# Side-chain requirements of a nanobody against a pheromone binding protein

The starting design was a 114-residue nanobody, modelled against the pheromone binding protein of Rhyparobia maderae with all three CDRs and part of its framework in contact. Structures and outcomes throughout came from prediction, and no affinity was measured.

Target sequence: MRSLQLTCLLAVATATLADSTQSYKDAMGPLVRECMGSVSATEDDFKTVLNRNPLESRTAQCLLACALDKVGLISPEGAIYTGDDLMPVMNRLYGFNDFKTVMKAKAVNDCANQVNGAYPDRCDLIKNFTDCVRNSY

Starting nanobody: QVQLVESGGGLVQAGGSLRLSCAASGSILSELFMGWYRQAPGKQRELVAAISRLGTTAYADSVKGRFTLSRDNAKNTVYLQMNSLKPEDTAVYYCNVLLDNDYWGQGTQVTVSS

The predicted pose of the binder on its target:
């Protein structure tokens, strides 16, 4: 009974995220590749970032920070974009035609507001930002 | 702050149709990510339809196939065409931006009788 319900929940969760996961990988994959040399990243770091696994190493944190800057998430002043400025990046990463992704934008915005100004190091900023977003589910 | 005014609500029999309008002053609607929300008595306000700056639309499952969001850039107006209305669609309907939406207009009442 619990294993069947867990299997159904995992299948629903993966099916729910399938389109946004592929859209994320399509948008981010090339940008993460561009960043690998600058942070001396490994293929394990690449997989960690692209699969949105927890960023346990500083190298993975800096790899994602570089790629998120290239996708347009980070302002010239080093802050994560919020409000209407966030929406074009959300659309690029996840697509707009997925209603759940549109609803996700609020959680992303709240997390950006929470972490902006608290972390002068870009890699630390992105680590704490992604932790906040992960905990908002 | 974007100033938005909703109109077009009313009383309609189940299965009927209404078209809601959202007009803006001081802002160009085609430059915004917007949505239609509704709030039934005693319930939280919920997003039901959204439109991107490029005109791509998305709908909540409860209204998909029945509601159509469109935009007329020449009139700076967004519409919600509501077809096959059900009593559970009864609510005050609001338009607003998707983020930074602390201000809300009066909305427009939609009442669907059985």
């Amino acid at each position: 009974m619990r294993s069947l319900q867990l299997t159904c929940l995992l299948a629903v969760a993966t099916a729910t995220l399938a389109d946004s996961t592929q859209s994320y990988k399509d948008a981010m994959g090339p940008l993460v590749r561009e960043c690998m040399g600058s942070v001396s990243a490994t293929e394990d770091d690449f997989k960690t970032v692209l699969n949105r696994n927890p960023l346990e190493s500083r190298t993975a944190q800096c790899l994602l920070a570089c790629a998120l800057d290239k996708v347009g998430l980070i302002s010239p002043e080093g802050a994560i974009y919020t409000g209407d400025d966030l929406m074009p990046v959300m659309n690029r990463l996840y697509g707009f035609n997925d209603f759940k992704t549109v609803m996700k934008a609020k959680a992303v915005n709240d997390c950006a507001n929470q972490v902006n100004g608290a972390y002068p190091d870009r890699c630390d900023l992105i680590k704490n930002f992604t932790d906040c977003v992960r905990n908002s589910y | 702050q974007v100033q938005l005014v909703e109109s077009g609500g009313g009383l309609v029999q189940a299965g009927g149709s209404l078209r809601l309008s959202c007009a803006a002053s001081g802002s160009i609607l085609s430059e915004l990510f917007m949505g239609w929300y509704r709030q039934a008595p005693g319930k939280q306000r919920e997003l039901v339809a959204a439109i991107s700056r490029l005109g791509t639309t998305a709908y909540a499952d409860s209204v998909k196939g029945r509601f159509t969001l469109s935009r007329d850039n020449a009139k700076n107006t967004v519409y919600l065409q509501m077809n096959s209305l059900k009593p559970e669609d009864t609510a005050v309907y609001y338009c607003n931006v998707l983020l930074d939406n602390d201000y809300w207009g009066q909305g427009t009442q939609v009442t669907v009788s059985s």

Residues were numbered sequentially along each chain, without an antibody numbering scheme. In CDR1, Phe33 lay against target Met87, Pro88 and Phe96. CDR2 gathered around target Phe96, Asn97 and Phe99, while framework Leu47 and Ala60 also met target Phe99. In CDR3, Leu98 touched target Phe96 and Val102, and Leu99 reached target Gly83, Leu86, Met87 and Asn109. Each mutant was made from, and compared with, the best design so far, called the template.

## The surface around target Met87 and Phe96

The first mutant combined p.Phe33Tyr, at the aromatic contact in CDR1, with p.Asp100Asn, where the aspartate had grazed target Gly83, Asp84 and Asn109. It outperformed the start in silico and became the template. Tyr33 kept target Met87 and Phe96 but not Pro88, Leu98 gained Met87, and Asn100 met Gly83 and hydrogen-bonded to Asn109. Removing a negative charge near target Asp84 may have helped, although neither mutation was tested alone.

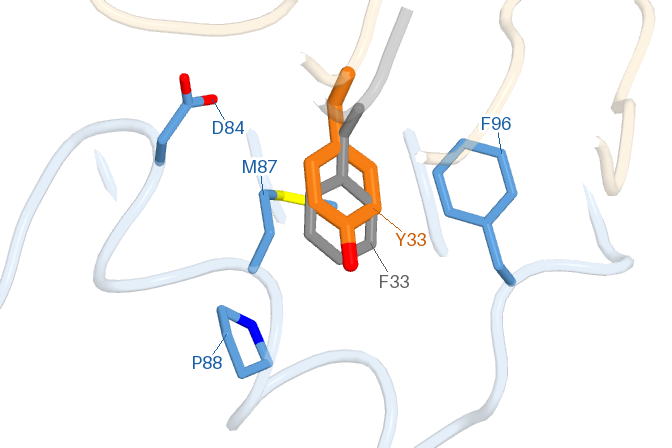
The p.Phe33Tyr site with target Asp84, Met87, Pro88 and Phe96, showing the old side chain in gray, the new in orange and target residues in blue. Only one of the repeated predictions is pictured each time, with dashes for its possible hydrogen bonds; the discussion ignores those that don't recur across predictions.

Next, p.Ile51Leu changed a CDR2 residue that brushed target Phe96, and p.Leu98Met replaced the leucine resting on target Met87, Phe96 and Val102. The pair ranked lower and was dropped. No reliable pose emerged, so contacts could not explain the result; flexible methionine may have fitted less well than branched leucine.

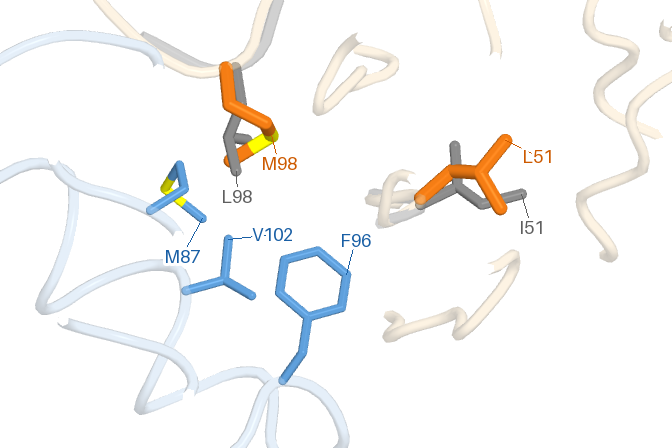
Mutations p.Leu98Met and p.Ile51Leu beside target Met87, Phe96 and Val102.

In CDR2, p.Thr57Ser removed a methyl group from a residue in slight contact with target Phe96 and Asn97. Predicted affinity was essentially unchanged, and the template was retained. Ser57 still skimmed Phe96, the Leu98 backbone gained a hydrogen bond to target Lys106, and Asn100 left target Gly83. The methyl apparently contributed little.

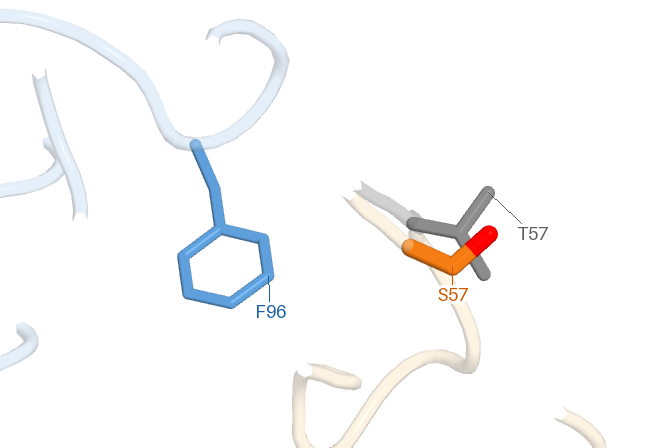
Mutation p.Thr57Ser near target Phe96.

Two glutamines entered through p.Thr56Gln and p.Leu98Gln. The threonine had leaned on target Phe96 and Asn97, and the leucine on Met87, Phe96 and Val102. A large predicted loss ruled this mutant out. It could not be placed with confidence, plausibly because a polar amide at position 98 suited those nonpolar neighbors poorly, though position 56 may have contributed.

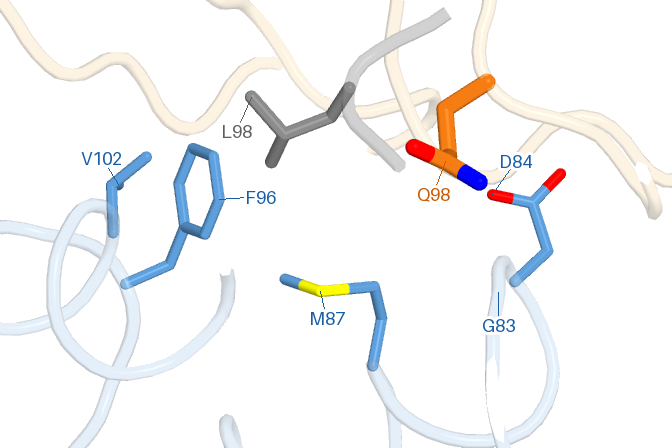
Mutation p.Leu98Gln, overlaid on the template's pose, with target Gly83, Asp84, Met87, Phe96 and Val102.

## The target helices and the adjoining loop

The single mutation p.Leu99Phe enlarged a CDR3 residue then touching target Gly83, Leu86, Met87, Lys106 and Asn109. The mutant was predicted to bind more tightly and was carried forward. The ring gave up Leu86 but added Asp84 and Ala105, suggesting that a broad, flat side chain spanned these helices better. Elsewhere, Tyr33 reached target Asp84, Leu47 met target Met103 and framework Tyr37 hydrogen-bonded to target Lys106, while Leu98 lost Met87 and Asn100 lost Gly83.

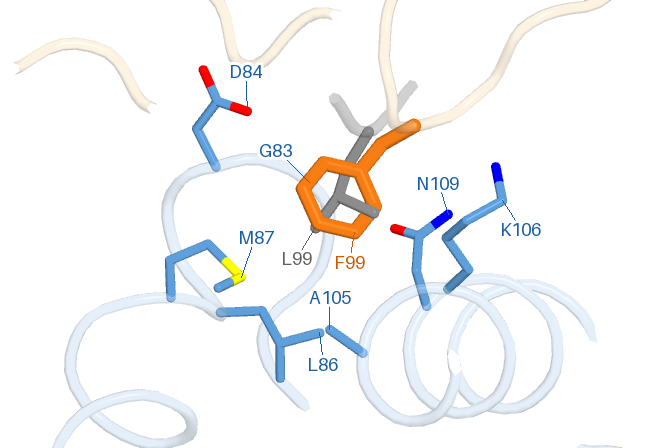
Mutation p.Leu99Phe among target Gly83, Asp84, Leu86, Met87, Ala105, Lys106 and Asn109.

Mutation p.Leu32His altered a CDR1 residue at the fringe of target Asp84, while p.Thr56Arg replaced a contact with target Phe96. Predicted affinity increased, making this the template. His32 hydrogen-bonded to Asp84, Arg56 found no stable partner, and Ala50 settled against target Val102. Giving the carboxylate a hydrogen-bond donor was the likelier source of the gain.

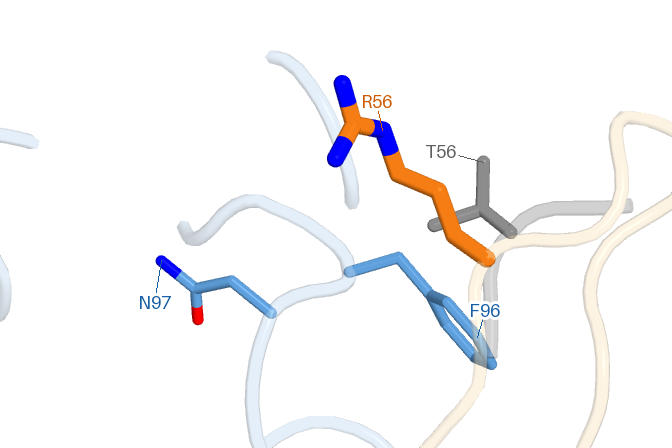
Mutation p.Thr56Arg near target Phe96 and Asn97.

The following mutant paired p.Ala58Pro, where alanine touched target Phe99, with p.Asn101Gly, where asparagine hydrogen-bonded to target Asp110. It ranked level with the template and was not adopted. Pro58 met target Phe96, Asp98 and Val102, Arg56 engaged Phe96 and Asn97, and Leu98 regained Phe96, but Gly101 held no steady contact. Gains and losses may have cancelled, or neither site mattered much.

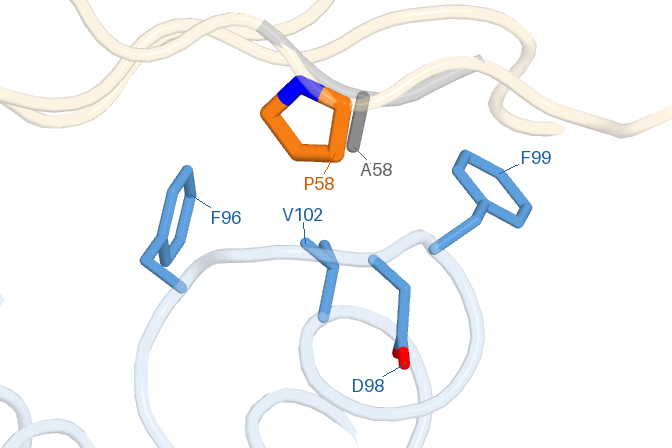
Mutation p.Ala58Pro with target Phe96, Asp98, Phe99 and Val102.

Together, p.His32Lys, p.Tyr33Ile and p.Phe99Thr replaced the hydrogen-bond partner of target Asp84, the ring on target Met87 and Phe96, and the ring spanning the helices. The mutant underperformed badly in silico and was discarded. Lys32 formed a salt bridge with Asp84, Ile33 kept the tyrosine's partners, and the Thr99 backbone hydrogen-bonded to target Asn109. However, Thr99 no longer reached Asp84, Ala105 or Lys106, and Asn101 displaced Tyr37 as the hydrogen-bond partner of Lys106. The new polar contacts probably could not repay the lost aromatic packing.

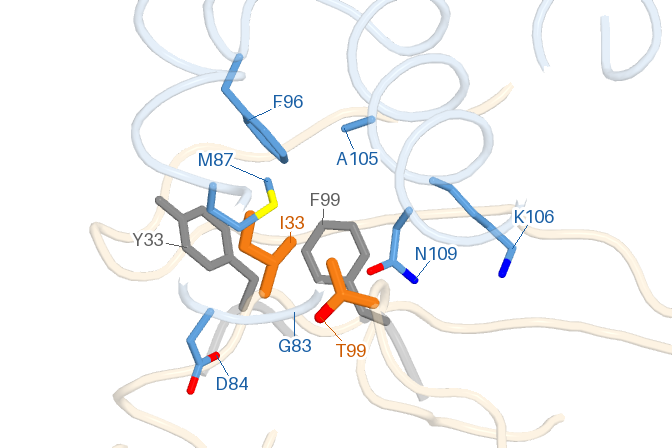
Mutations p.Phe99Thr and p.Tyr33Ile with target Gly83, Asp84, Met87, Phe96, Ala105, Lys106 and Asn109.

Mutation p.Phe99Tyr added a hydroxyl to the helix-spanning ring, and p.Asn101Gln lengthened the residue bonded to target Asp110. Predicted affinity fell sharply, so the template stood. Tyr99 kept the ring's contacts except Asp84, while Gln101 lost Asp110 and only grazed target Lys106. Since an earlier mutant had shed the Asp110 bond without net cost, a poorly accommodated hydroxyl was the stronger suspect.

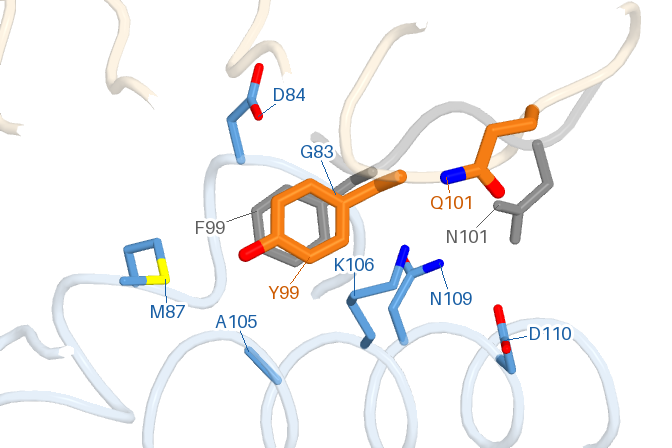
Mutations p.Phe99Tyr and p.Asn101Gln with target Gly83, Asp84, Met87, Ala105, Lys106, Asn109 and Asp110.

## The rim of the interface

Another mutant carried p.Leu29Ile, p.Ala50Ser and p.Asp102Gln. Of the original residues, only Ala50 had a steady contact, with target Val102. The result was a predicted gain, and all three mutations were kept. Ile29 and Gln102 made no lasting contact, Ser50 only brushed Val102, and Arg56 came to rest on target Phe96. These small shifts did not clearly account for the improvement.

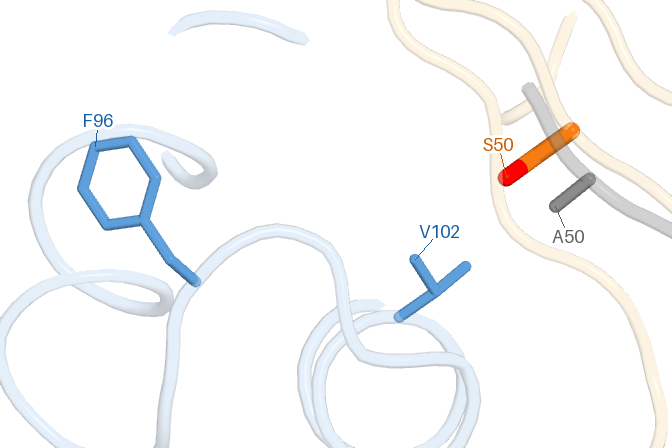
Mutation p.Ala50Ser near target Phe96 and Val102.

Each CDR then changed through p.Glu31Phe, p.Arg56Gly and p.Asn101Pro. Glu31 had skirted target Asp84, Arg56 had lain on target Phe96 and Asn97, and Asn101 by then only grazed target Lys106. This mutant ranked higher and took over as template. Phe31 and Gly56 lightly touched Asp84 and Asn97, respectively, Pro101 had no steady partner, and Ala58 gained target Asp98. Removing an acid near Asp84 or stiffening CDR3 could have helped, but the contacts offered little explanation.

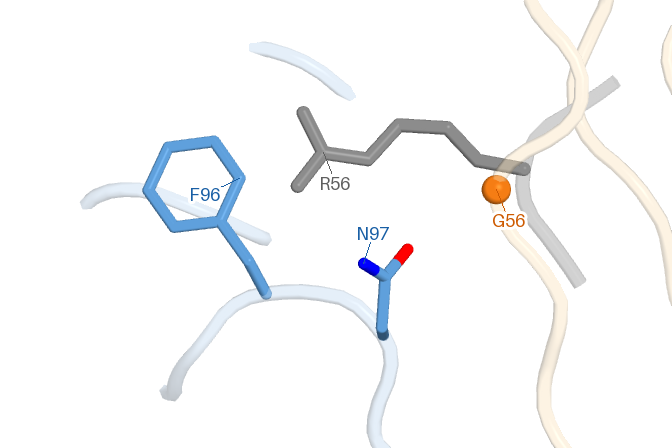
Mutation p.Arg56Gly beside target Phe96 and Asn97.

## Contacts from target Asp84 to Asn113

Mutations p.Ser50Phe, p.Phe99Ser and p.Asn100Pro affected a light contact with target Val102, the ring across the helices, and hydrogen bonds to target Asn109 and Asn113. The mutant was predicted to bind far more weakly and was set aside. Its pose was uncertain. Serine presumably could not cover the ring's footprint, proline lacked a hydrogen-bond donor, and Phe50 may have crowded the interface.

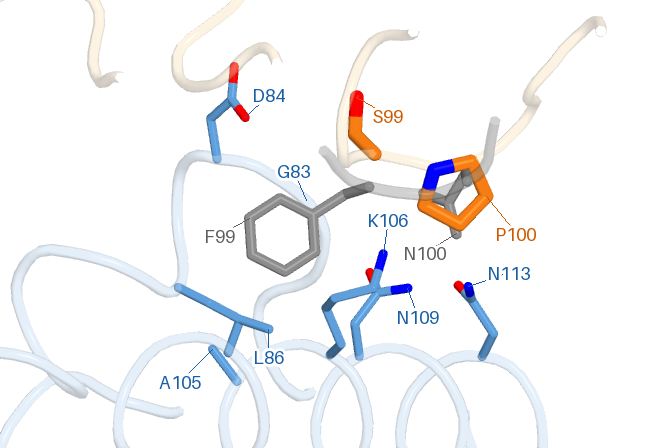
Mutations p.Phe99Ser and p.Asn100Pro, overlaid on the template's pose, with target Gly83, Asp84, Leu86, Ala105, Lys106, Asn109 and Asn113.

In CDR3, p.Leu98Asn replaced a residue that touched target Val102 and bonded through its backbone to Lys106, while p.Phe99Leu returned the helix-spanning position to leucine. This pair ranked far lower and was not kept. No dependable pose was obtained. Leu99 had supported one in earlier designs, so a polar Asn98 probably compounded the loss of the ring.

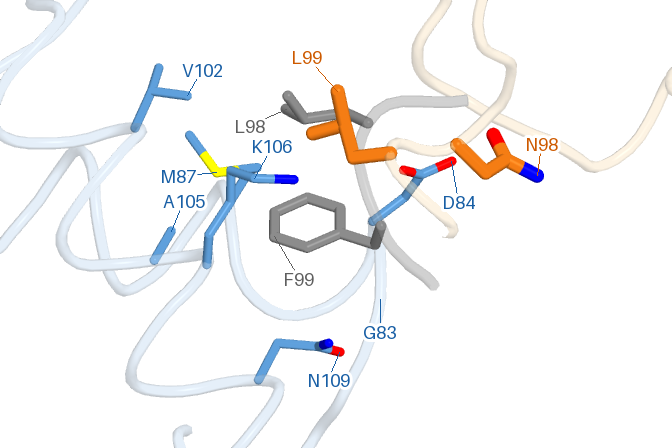
Mutations p.Phe99Leu and p.Leu98Asn, overlaid on the template's pose, with target Gly83, Asp84, Met87, Val102, Ala105, Lys106 and Asn109.

A further mutant combined p.Phe31Leu, p.Ala58His and p.Tyr59Ser. Ala58 had nestled against target Asn97, Asp98 and Phe99, whereas Phe31 and Tyr59 only skimmed target Asp84 and Phe99, respectively. Predicted affinity decreased steeply, leaving the template in place. The model gave no trustworthy pose. Histidine may have been too bulky where alanine and proline had fitted, although losing either aromatic residue could also have mattered.

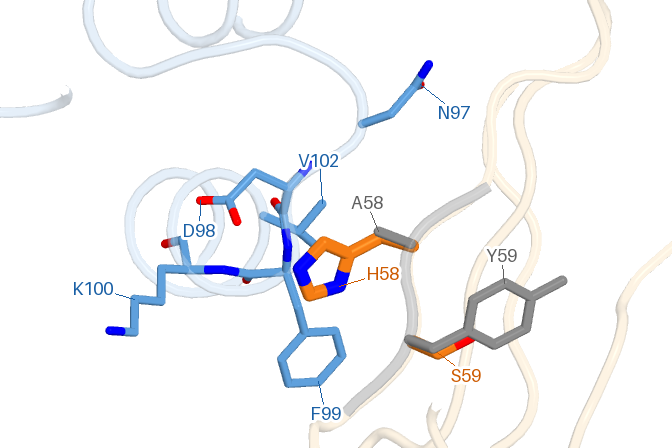
Mutations p.Ala58His and p.Tyr59Ser, overlaid on the template's pose, with target Asn97, Asp98, Phe99, Lys100 and Val102.

Mutation p.Tyr33Arg accompanied p.Phe99Leu, removing two rings that both touched target Asp84 and Met87; Tyr33 had also bonded to Asp84 through its backbone. The mutant greatly underperformed in silico and was rejected. Arg33 merely brushed Met87 and formed no salt bridge, while Leu99 lacked the Asp84 and Ala105 contacts. Thinner packing from both loops was the likely cause.

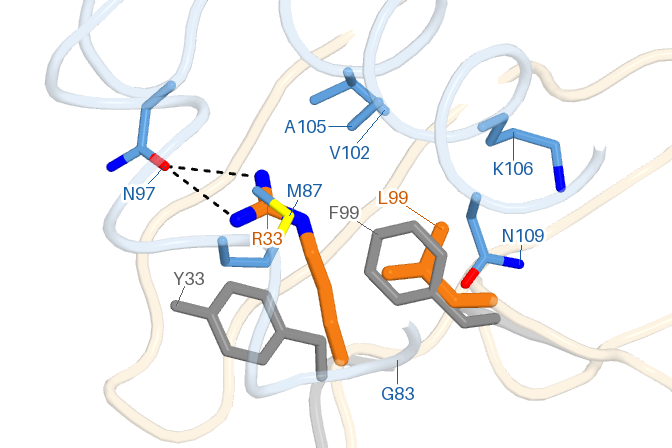
Mutations p.Phe99Leu and p.Tyr33Arg with target Gly83, Met87, Asn97, Val102, Ala105, Lys106 and Asn109.

Mutation p.Tyr33Phe removed the hydroxyl from the residue on target Asp84 and Met87, and p.Leu98Pro replaced the leucine engaging target Val102 and Lys106. A large predicted loss followed, and neither was retained. The pose was again unresolved. Because Phe33 had been accommodated in the starting design, proline seemed the likelier cause, perhaps by distorting the backbone that bonded to Lys106.

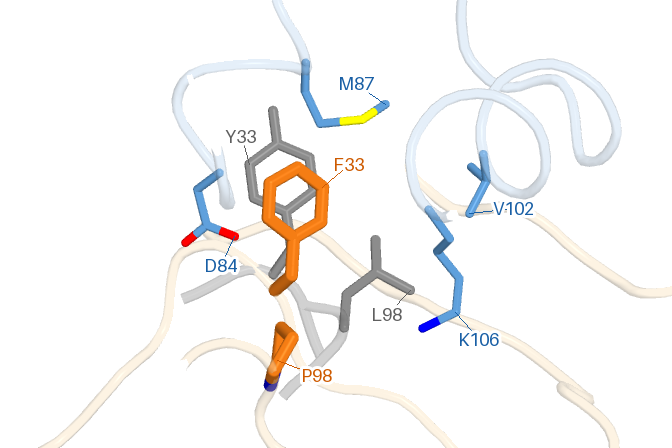
Mutations p.Tyr33Phe and p.Leu98Pro, overlaid on the template's pose, with target Asp84, Met87, Val102 and Lys106.

## The resulting interface

The best design ranked far above the start and had a confidently predicted interface. It carried p.Leu29Ile, p.Glu31Phe, p.Leu32His, p.Phe33Tyr, p.Ala50Ser, p.Thr56Gly, p.Leu99Phe, p.Asp100Asn, p.Asn101Pro and p.Asp102Gln.

Final nanobody: QVQLVESGGGLVQAGGSLRLSCAASGSIISFHYMGWYRQAPGKQRELVASISRLGGTAYADSVKGRFTLSRDNAKNTVYLQMNSLKPEDTAVYYCNVLFNPQYWGQGTQVTVSS

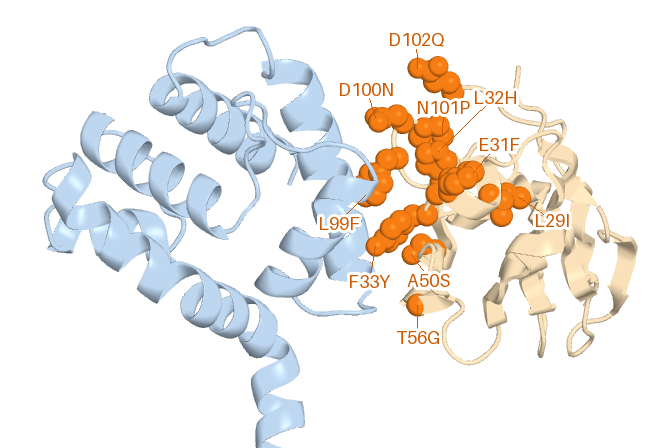
The whole final complex, with the target in pale blue, the binder in pale orange and side chains that differ from the start as orange spheres.

The predictions favored phenylalanine at binder position 99, spanning target Gly83, Asp84, Met87, Ala105, Lys106 and Asn109; this was the only gain isolated to one mutation. They also favored Leu98 against target Val102 and an aromatic residue at position 33 against Met87. Around this core, neutral polar groups supplied hydrogen bonds: His32 and the Tyr33 backbone to target Asp84, Tyr37 and the Leu98 backbone to target Lys106, and Asn100 to target Asn109 and Asn113. Framework Leu47 and Ala60, with a compact residue at position 58, covered target Phe99. Binder positions 56, 57 and 101 appeared more permissive.

The predictions disfavored replacing Leu98, shrinking or hydroxylating binder Phe99, removing the ring at position 33 and adding bulk at 50 or 58, although these changes were mostly judged in combination. Acidic side chains near target Asp84 also seemed best avoided, and a salt bridge there did not make up for lost aromatic packing.